# Reshaping a minibinder against a DUF5063 domain-containing protein

A phenylalanine on a surface helix marks this site on the target, a DUF5063 domain-containing protein from Gammaproteobacteria. Facing its ring is a helical minibinder of 64 residues.

Target sequence: MTAQFENLREIASEYCHIIESVGEDRSDWLKKVFKVLPQLHAAIAVMLEQDSAGGHPVEANLELRFSLFTKLHQLLGEKDAYWMEYDLGHEECRSGSLADDLTDIYCELKQGLMMLEEEESNADGILRNWRAGYRIHWGQHLVDAERHLYDLSTRGRI

Starting binder: MKRKELIKKVREFVPEKARHMGYELIIKLLNGDEEGFLEFADEENILTPEQAEEVLEFYRELKR

Predicted complex (target, then binder):
């Protein structure tokens, strides 16, 4: 495995551990999320190439996904929801959820990390899926989460 | 198990891009807040009245 992939793997693992610690009542949790997301973004960005054919959205455990969302949503409270203008020149706005963003990123990365723990030879396929998912799914959530966290940070809410 | 079936039912009507709103609907029902469910569905324009009634009836059958 390349040094770049090992770096991505390490940061993805750190992100997932932070998300998994959400129930531990730590005052610095959101600050850790704020700091790790740019690192994750930089790690994936240097590994982007042409799209992998057949990118696969996470279809994983519906109850696990819902459970995680619920925990994050509850912890975030008023910090969870945000509004964004969806289409320039139109007056249509869409609501977003930081809990939803973080859950989506987690599910994509965690699935790959588990497969990698199972067998290291999965690495090439996992990277392909992460790149494809970034382009068509969790990359948008990453950008949205970073934007919202920046807004919270500038308002002293982190 | 009952929770999984409710999640699937709500997914039938709530588009993927509004998934977090679908989760809010489910949370309200699982907390027994049927009035809050109907209010949220209407205010956010997430479900038609027909869809909301169908989900609510499905939830009530599961709770039976």
């Amino acid at each position: 495995m390349t040094a770049q992939f090992e770096n991505l793997r390490e940061i993805a693992s750190e992100y997932c551990h932070i998300i998994e610690s959400v129930g531990e009542d730590r005052s610095d949790w959101l600050k850790k999320v704020f700091k790790v997301l740019p690192q994750l973004h930089a790690a994936i960005a240097v590994m982007l190439e042409q799209d992998s054919a057949g990118g696969h959205p996470v279809e994983a455990n519906l109850e696990l996904r819902f459970s995680l969302f619920t925990k994050l949503h509850q912890l975030l409270g008023e910090k969870d929801a945000y509004w964004m203008e969806y289409d320039l020149g139109h007056e249509e706005c869409r609501s977003g959820s930081l809990a939803d963003d973080l859950t989506d990123i987690y599910c994509e990365l965690k699935q790959g990390l588990m497969m990698l723990e199972e067998e290291e030879s999965n690495a090439d396929g996992i990277l392909r899926n992460w790149r494809a998912g970034y382009r068509i799914h969790w990359g948008q959530h990453l950008v949205d989460a970073e934007r919202h966290l920046y807004d919270l940070s500038t308002r002293g809410r982190i | 198990m009952k929770r999984k079936e409710l999640i699937k039912k709500v997914r039938e009507f709530v588009p993927e891009k509004a998934r977090h709103m679908g989760y809010e609907l489910i949370i309200k029902l699982l907390n027994g807040d049927e009035e809050g469910f109907l209010e949220f569905a209407d205010e956010e324009n997430i479900l038609t009245p027909e869809q909301a009634e169908e989900v609510l009836e499905f939830y009530r059958e599961l709770k039976r």

That phenylalanine is the target's F66. The binder surrounds it with R3 and I7 from helix 1 and Y23, I26, I27 and L30 from helix 2, while its H20 reaches the target strand at S95 to S97. All structures and outcomes here come from comparing computer predictions of the complex, and none is measured. Each variant makes substitutions in the running best binder, initially the starting design.

1. With R11L, K17E, H20S and Y23I, predicted affinity is far lower. In the starting binder, R11 touches target L62, H20 hydrogen-bonds to target S95, and Y23 lies against target R65, F66 and F69, while K17 has no stable partner. The variant cannot be placed reliably. Removing two rings from the interface is a plausible cause, but the four effects cannot be separated.

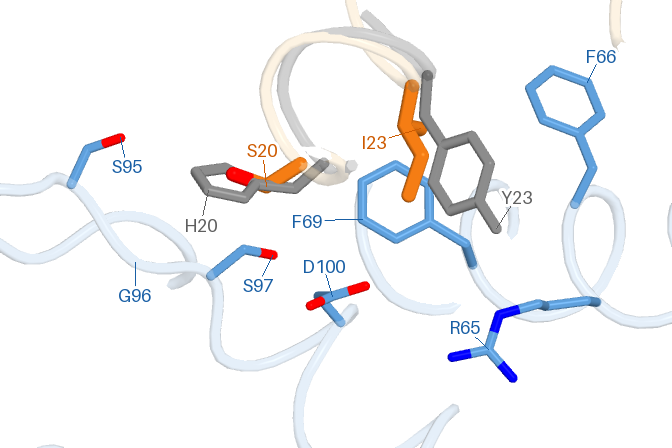
H20S and Y23I laid onto the earlier pose near target F66, F69 and S95, with old side chains gray, new ones orange and target residues blue. Dashes in these pictures mark polar contacts in a single prediction; the text follows the consensus of the predictions, so the two can differ.

2. I27Q alone ranks far lower than the starting design. The isoleucine on helix 2 rests against target F66, and with glutamine there the model finds no convincing binding mode. A polar amide is probably a poor replacement for hydrocarbon beside this ring, because burying it costs hydrogen bonds to water.

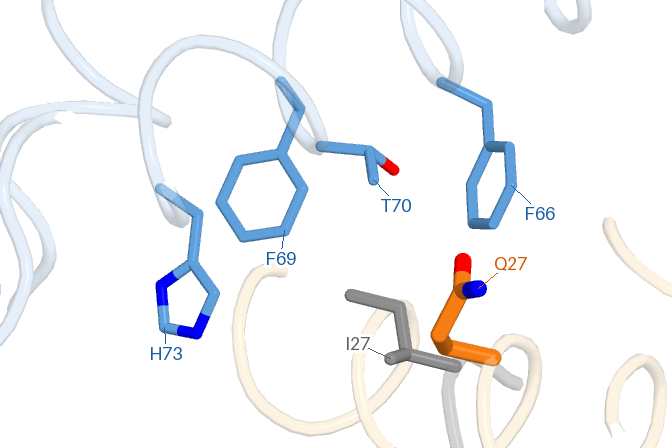
I27Q beside target F66, F69, T70 and H73.

3. The variant carrying R11I, R19N, H20M and M21Y is predicted to bind more weakly. It replaces the arginine touching target L62, the arginine bridging to target D100 and D104, the histidine bonded to target S95 and a methionine grazing that serine. Its position is uncertain, so the contacts cannot show which change matters.

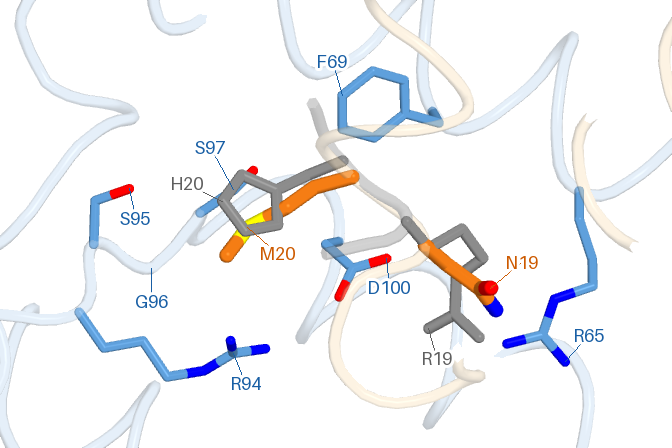
H20M and R19N near target R65, S95 and D100.

4. H20L with E24A scores below the running best. Both original helix 2 residues make hydrogen bonds, H20 to target S95 and E24 to target H73. Leucine and alanine side chains can make neither, which may explain the decline, though there is no dependable structure to inspect.

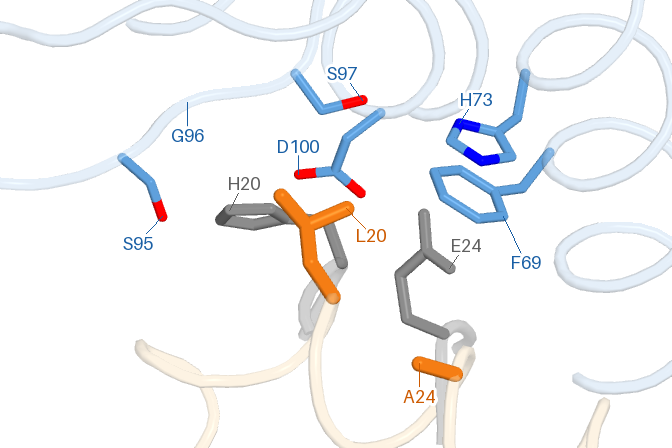
H20L and E24A with target F69, H73 and S95.

5. R19V ranks higher and becomes the running best. The arginine on helix 2 forms salt bridges with target D100 and D104, but also sits near the positive charge of target R65. Valine only brushes D100. Elsewhere, binder R3 gains a salt bridge to target E63 as binder K4 loses its packing there. Relief of repulsion may outweigh the lost bridges, so it pays to check all the neighbours of a charged residue.

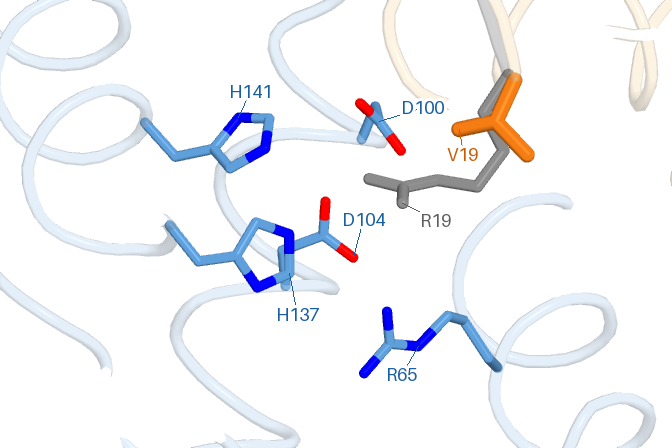
R19V among target R65, D100 and D104.

6. Under K4E, H20P, Y23R and E24V, the modelled interface deteriorates sharply. The side chains bonded to target S95 and H73 go, as does the ring against target F66 and F69, and no reliable arrangement emerges. Proline may also distort helix 2, while binder R23 and E4 could be repelled by target R65 and E63, respectively.

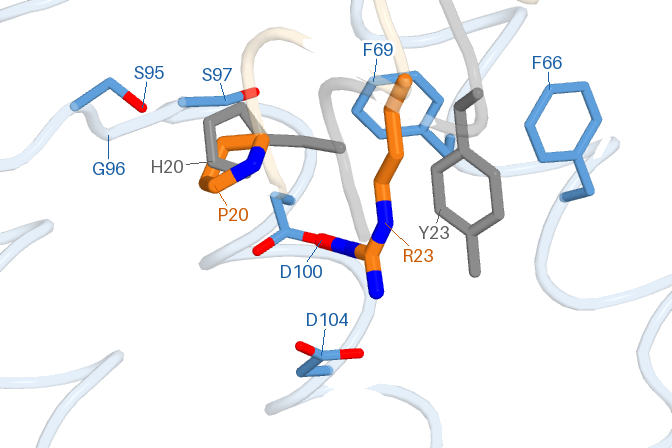
H20P and Y23R facing target F66, F69 and S95.

7. Y23W and E24M together improve the modelled interface, and both are carried forward. Tryptophan keeps the tyrosine's packing against target F66 and F69 and extends it to R65. Methionine trades a hydrogen bond to target H73 for contact with F69, and binder I27 now reaches target F69 and T70. Broader nonpolar coverage of the target helix probably helps, although neither substitution can take the credit alone.

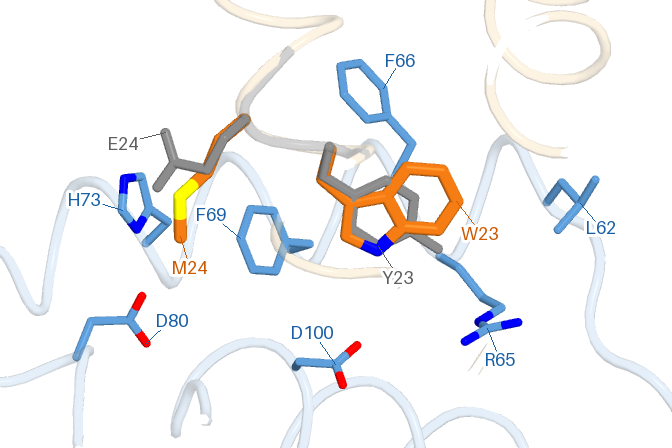
Y23W and E24M against target R65, F66, F69 and H73.

8. E16P plus K17R is predicted to bind much more weakly. In the loop before helix 2, binder E16 makes a salt bridge to target R65 and a hydrogen bond to target H137, while K17 has a backbone hydrogen bond with target R94. Neither replacement holds a lasting contact. Losing the negative charge, or stiffening the loop with proline, could be responsible.

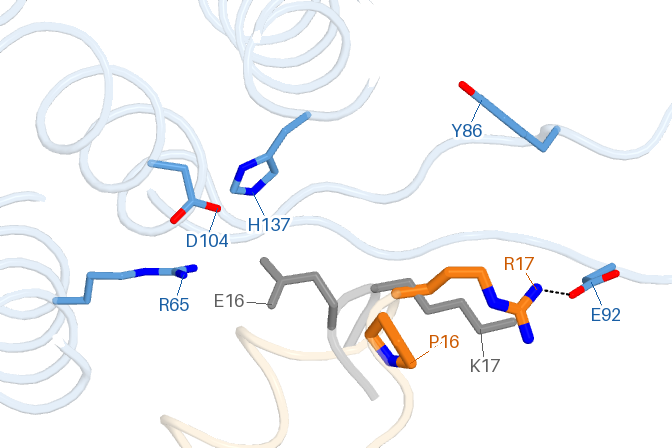
E16P and K17R near target R65, Y86 and H137.

9. R3K leaves predicted affinity about the same and is not kept. The arginine on helix 1 pairs with target E63 and leans on target F66, whereas lysine engages neither consistently. Those contacts apparently contribute little, however attractive they look in a structure.

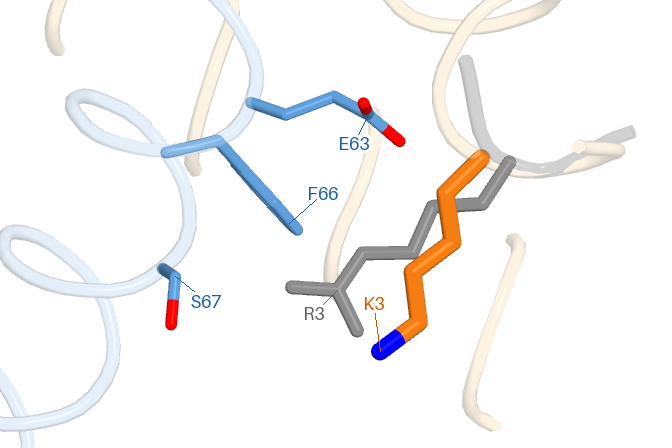
R3K beside target E63, F66 and S67.

10. Combining K4Q, H20I, W23Y and M24A scores far below the running best. K4 hardly reaches the target, but the other three original residues all contact target F69, and H20 also bonds to target S95. The model cannot settle where the variant sits. Smaller side chains at 23 and 24 and the loss of histidine's hydrogen bonds are likely contributors.

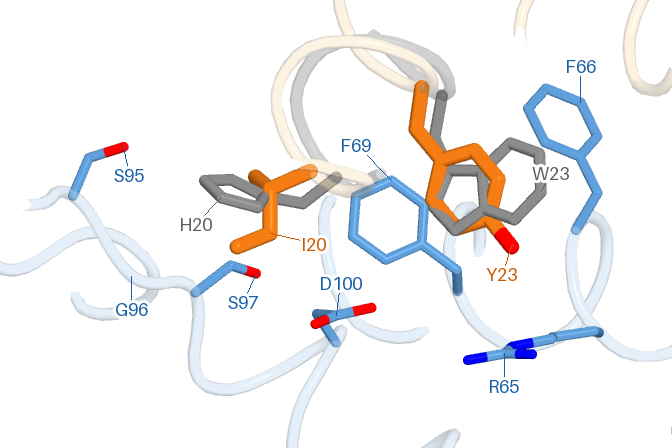
H20I and W23Y with target F66, F69, S95 and D100.

11. R11M, E16D, K17V and K63Q together rank about level with the running best, which stays in place. Methionine removes a positive charge near target R65 but only skims target L62. The loop loses its bonds to target R65, H137 and R94, while binder W23 gains a hydrogen bond to target D100. Binder position 63, on helix 4, has no stable contact either way. The loop's specific bonds seem dispensable in this combination.

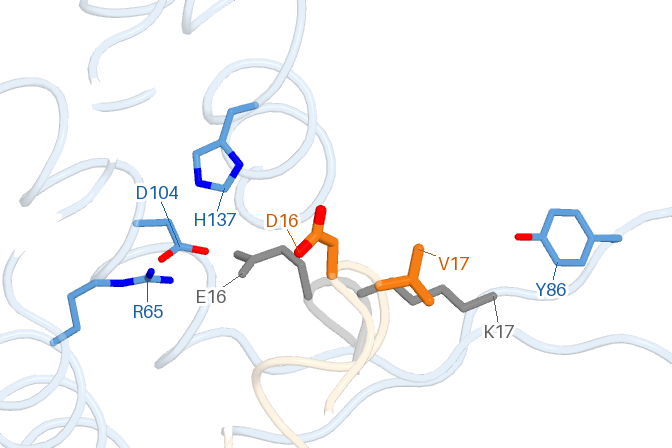
E16D and K17V near target R65, Y86, D104 and H137.

12. M21Q, W23Y, M24E and F58L make little difference to predicted affinity and are not adopted. Tyrosine gives up packing against target R65, and glutamate contacts target H73 in place of F69. Glutamine adds a hydrogen bond to target S95, while binder position 58 stays out of the interface. Since this undoes the favorable pair from variant 7, something presumably compensates, perhaps that bond or new packing by binder R3, K8 and K17.

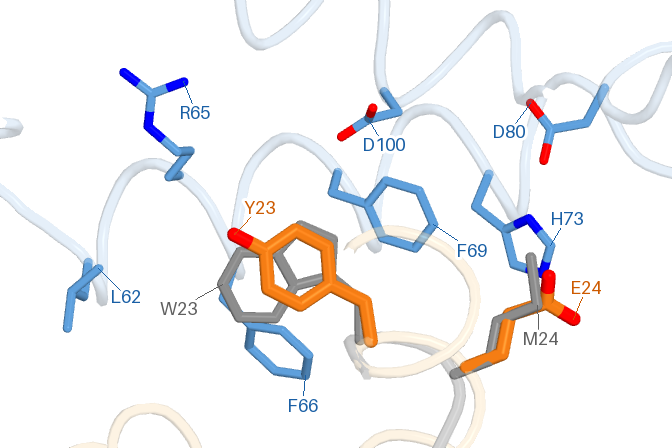
W23Y and M24E against target R65, F66, F69 and H73.

13. Predicted affinity falls steeply with K4G, I7H, R11K and K17R. Binder I7 nestles against target L62, E63 and F66, with R11 also on L62, K4 grazing E63 and K17 bonded to target R94. No trustworthy placement results. A polar histidine may fit the nonpolar patch poorly, and glycine may loosen helix 1, but neither is tested alone.

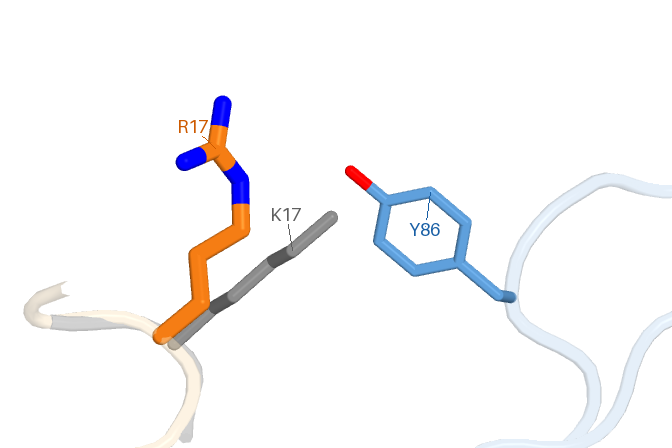
K17R laid onto the earlier pose, with target Y86.

14. E16Q by itself ranks far lower. Glutamine is close to glutamate in size but uncharged, and it loses the salt bridge to target R65 while keeping only a faint touch on target H137. Aspartate is tolerated in variant 11 without those bonds, which suggests that negative charge in this loop matters more than a particular pairing.

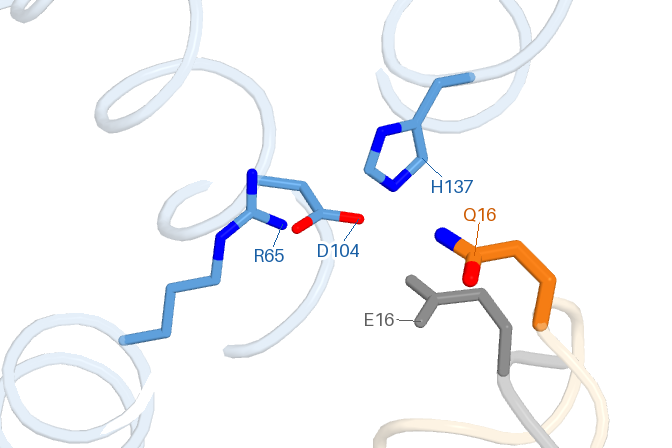
E16Q beside target R65, D104 and H137.

15. V19W with H20Y is predicted to bind far more weakly. Despite its bulk, tryptophan merely grazes target R65. Tyrosine still lies along the target strand and bonds to S95, but lacks histidine's bond to that residue's backbone and its contact with target F69. Binder I27 also leaves target T70. The larger rings may disturb the seating of helix 2.

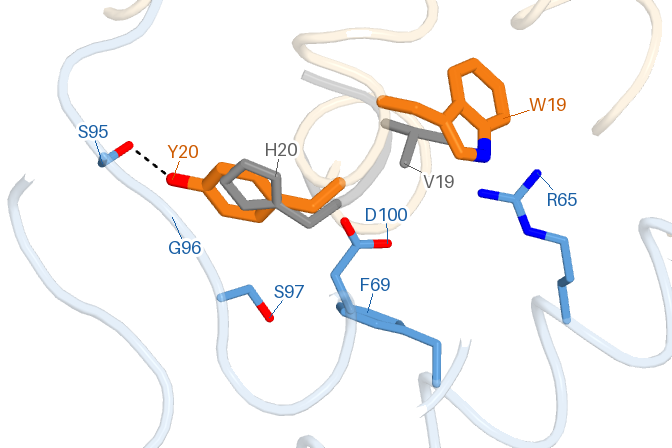
H20Y and V19W near target R65, F69, S95 and D100.

16. The set E5Q, R11M, E16D and M21L scores above the running best and replaces it. As in variant 11, M11 removes a charge near target R65, D16 stays acidic without a fixed partner, and binder W23 bonds to target D100. Position 5 on helix 1 remains without a stable contact, and L21 brushes target S95 just as methionine does. The contacts do not explain why this combination fares better than that one.

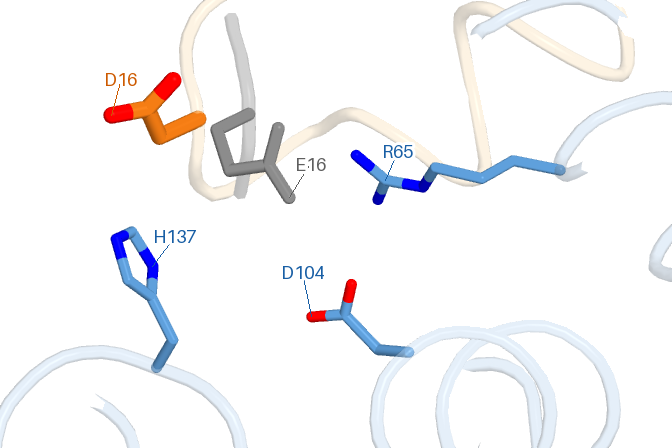
E16D with target R65, D104 and H137.

17. With R3K and I26E, the modelled interface deteriorates severely, and neither is kept. Both original residues touch target F66, and the variant has no well-defined position. Because R3K is neutral in variant 9, on an earlier running best, suspicion falls on I26E, which would put a charge from helix 2 against the nonpolar ring.

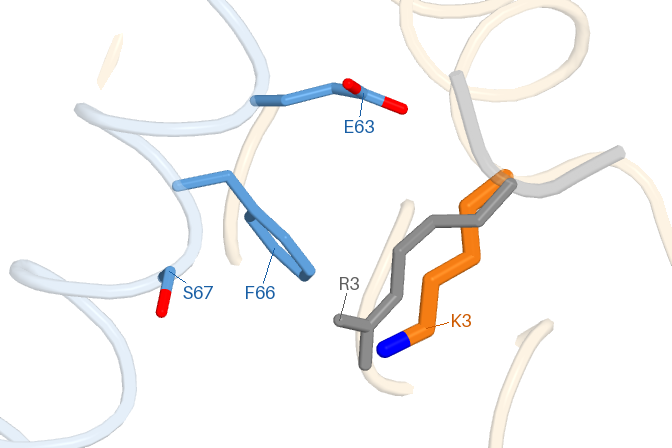
R3K near target E63, F66 and S67.

The overall best is variant 16, which carries E5Q, R11M, E16D, R19V, M21L, Y23W and E24M. It ranks far higher than the starting design, and its interface is predicted with confidence.

Final binder: MKRKQLIKKVMEFVPDKAVHLGWMLIIKLLNGDEEGFLEFADEENILTPEQAEEVLEFYRELKR

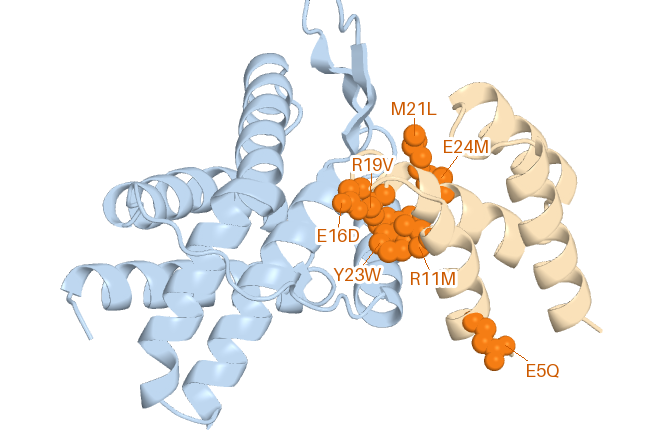
The whole final complex, with the target pale blue, the binder pale orange and side chains that differ from the start as orange spheres.

Against this target, the predictions favor a nonpolar surface around F66 and F69. Binder I7, I26, I27 and L30 supply aliphatic side chains, and tryptophan at 23 paired with methionine at 24 broadens the coverage. They also favor histidine at binder position 20, bonded to target S95 and lying against G96, S97 and D100. Every variant replacing it ranks lower, although none changes it alone.

Near target R65, the predictions prefer an acidic side chain at binder position 16 and a small, neutral valine over arginine at 19. The changes they discourage are neutralizing position 16, replacing H20, and putting polar or charged side chains in place of the isoleucines around target F66.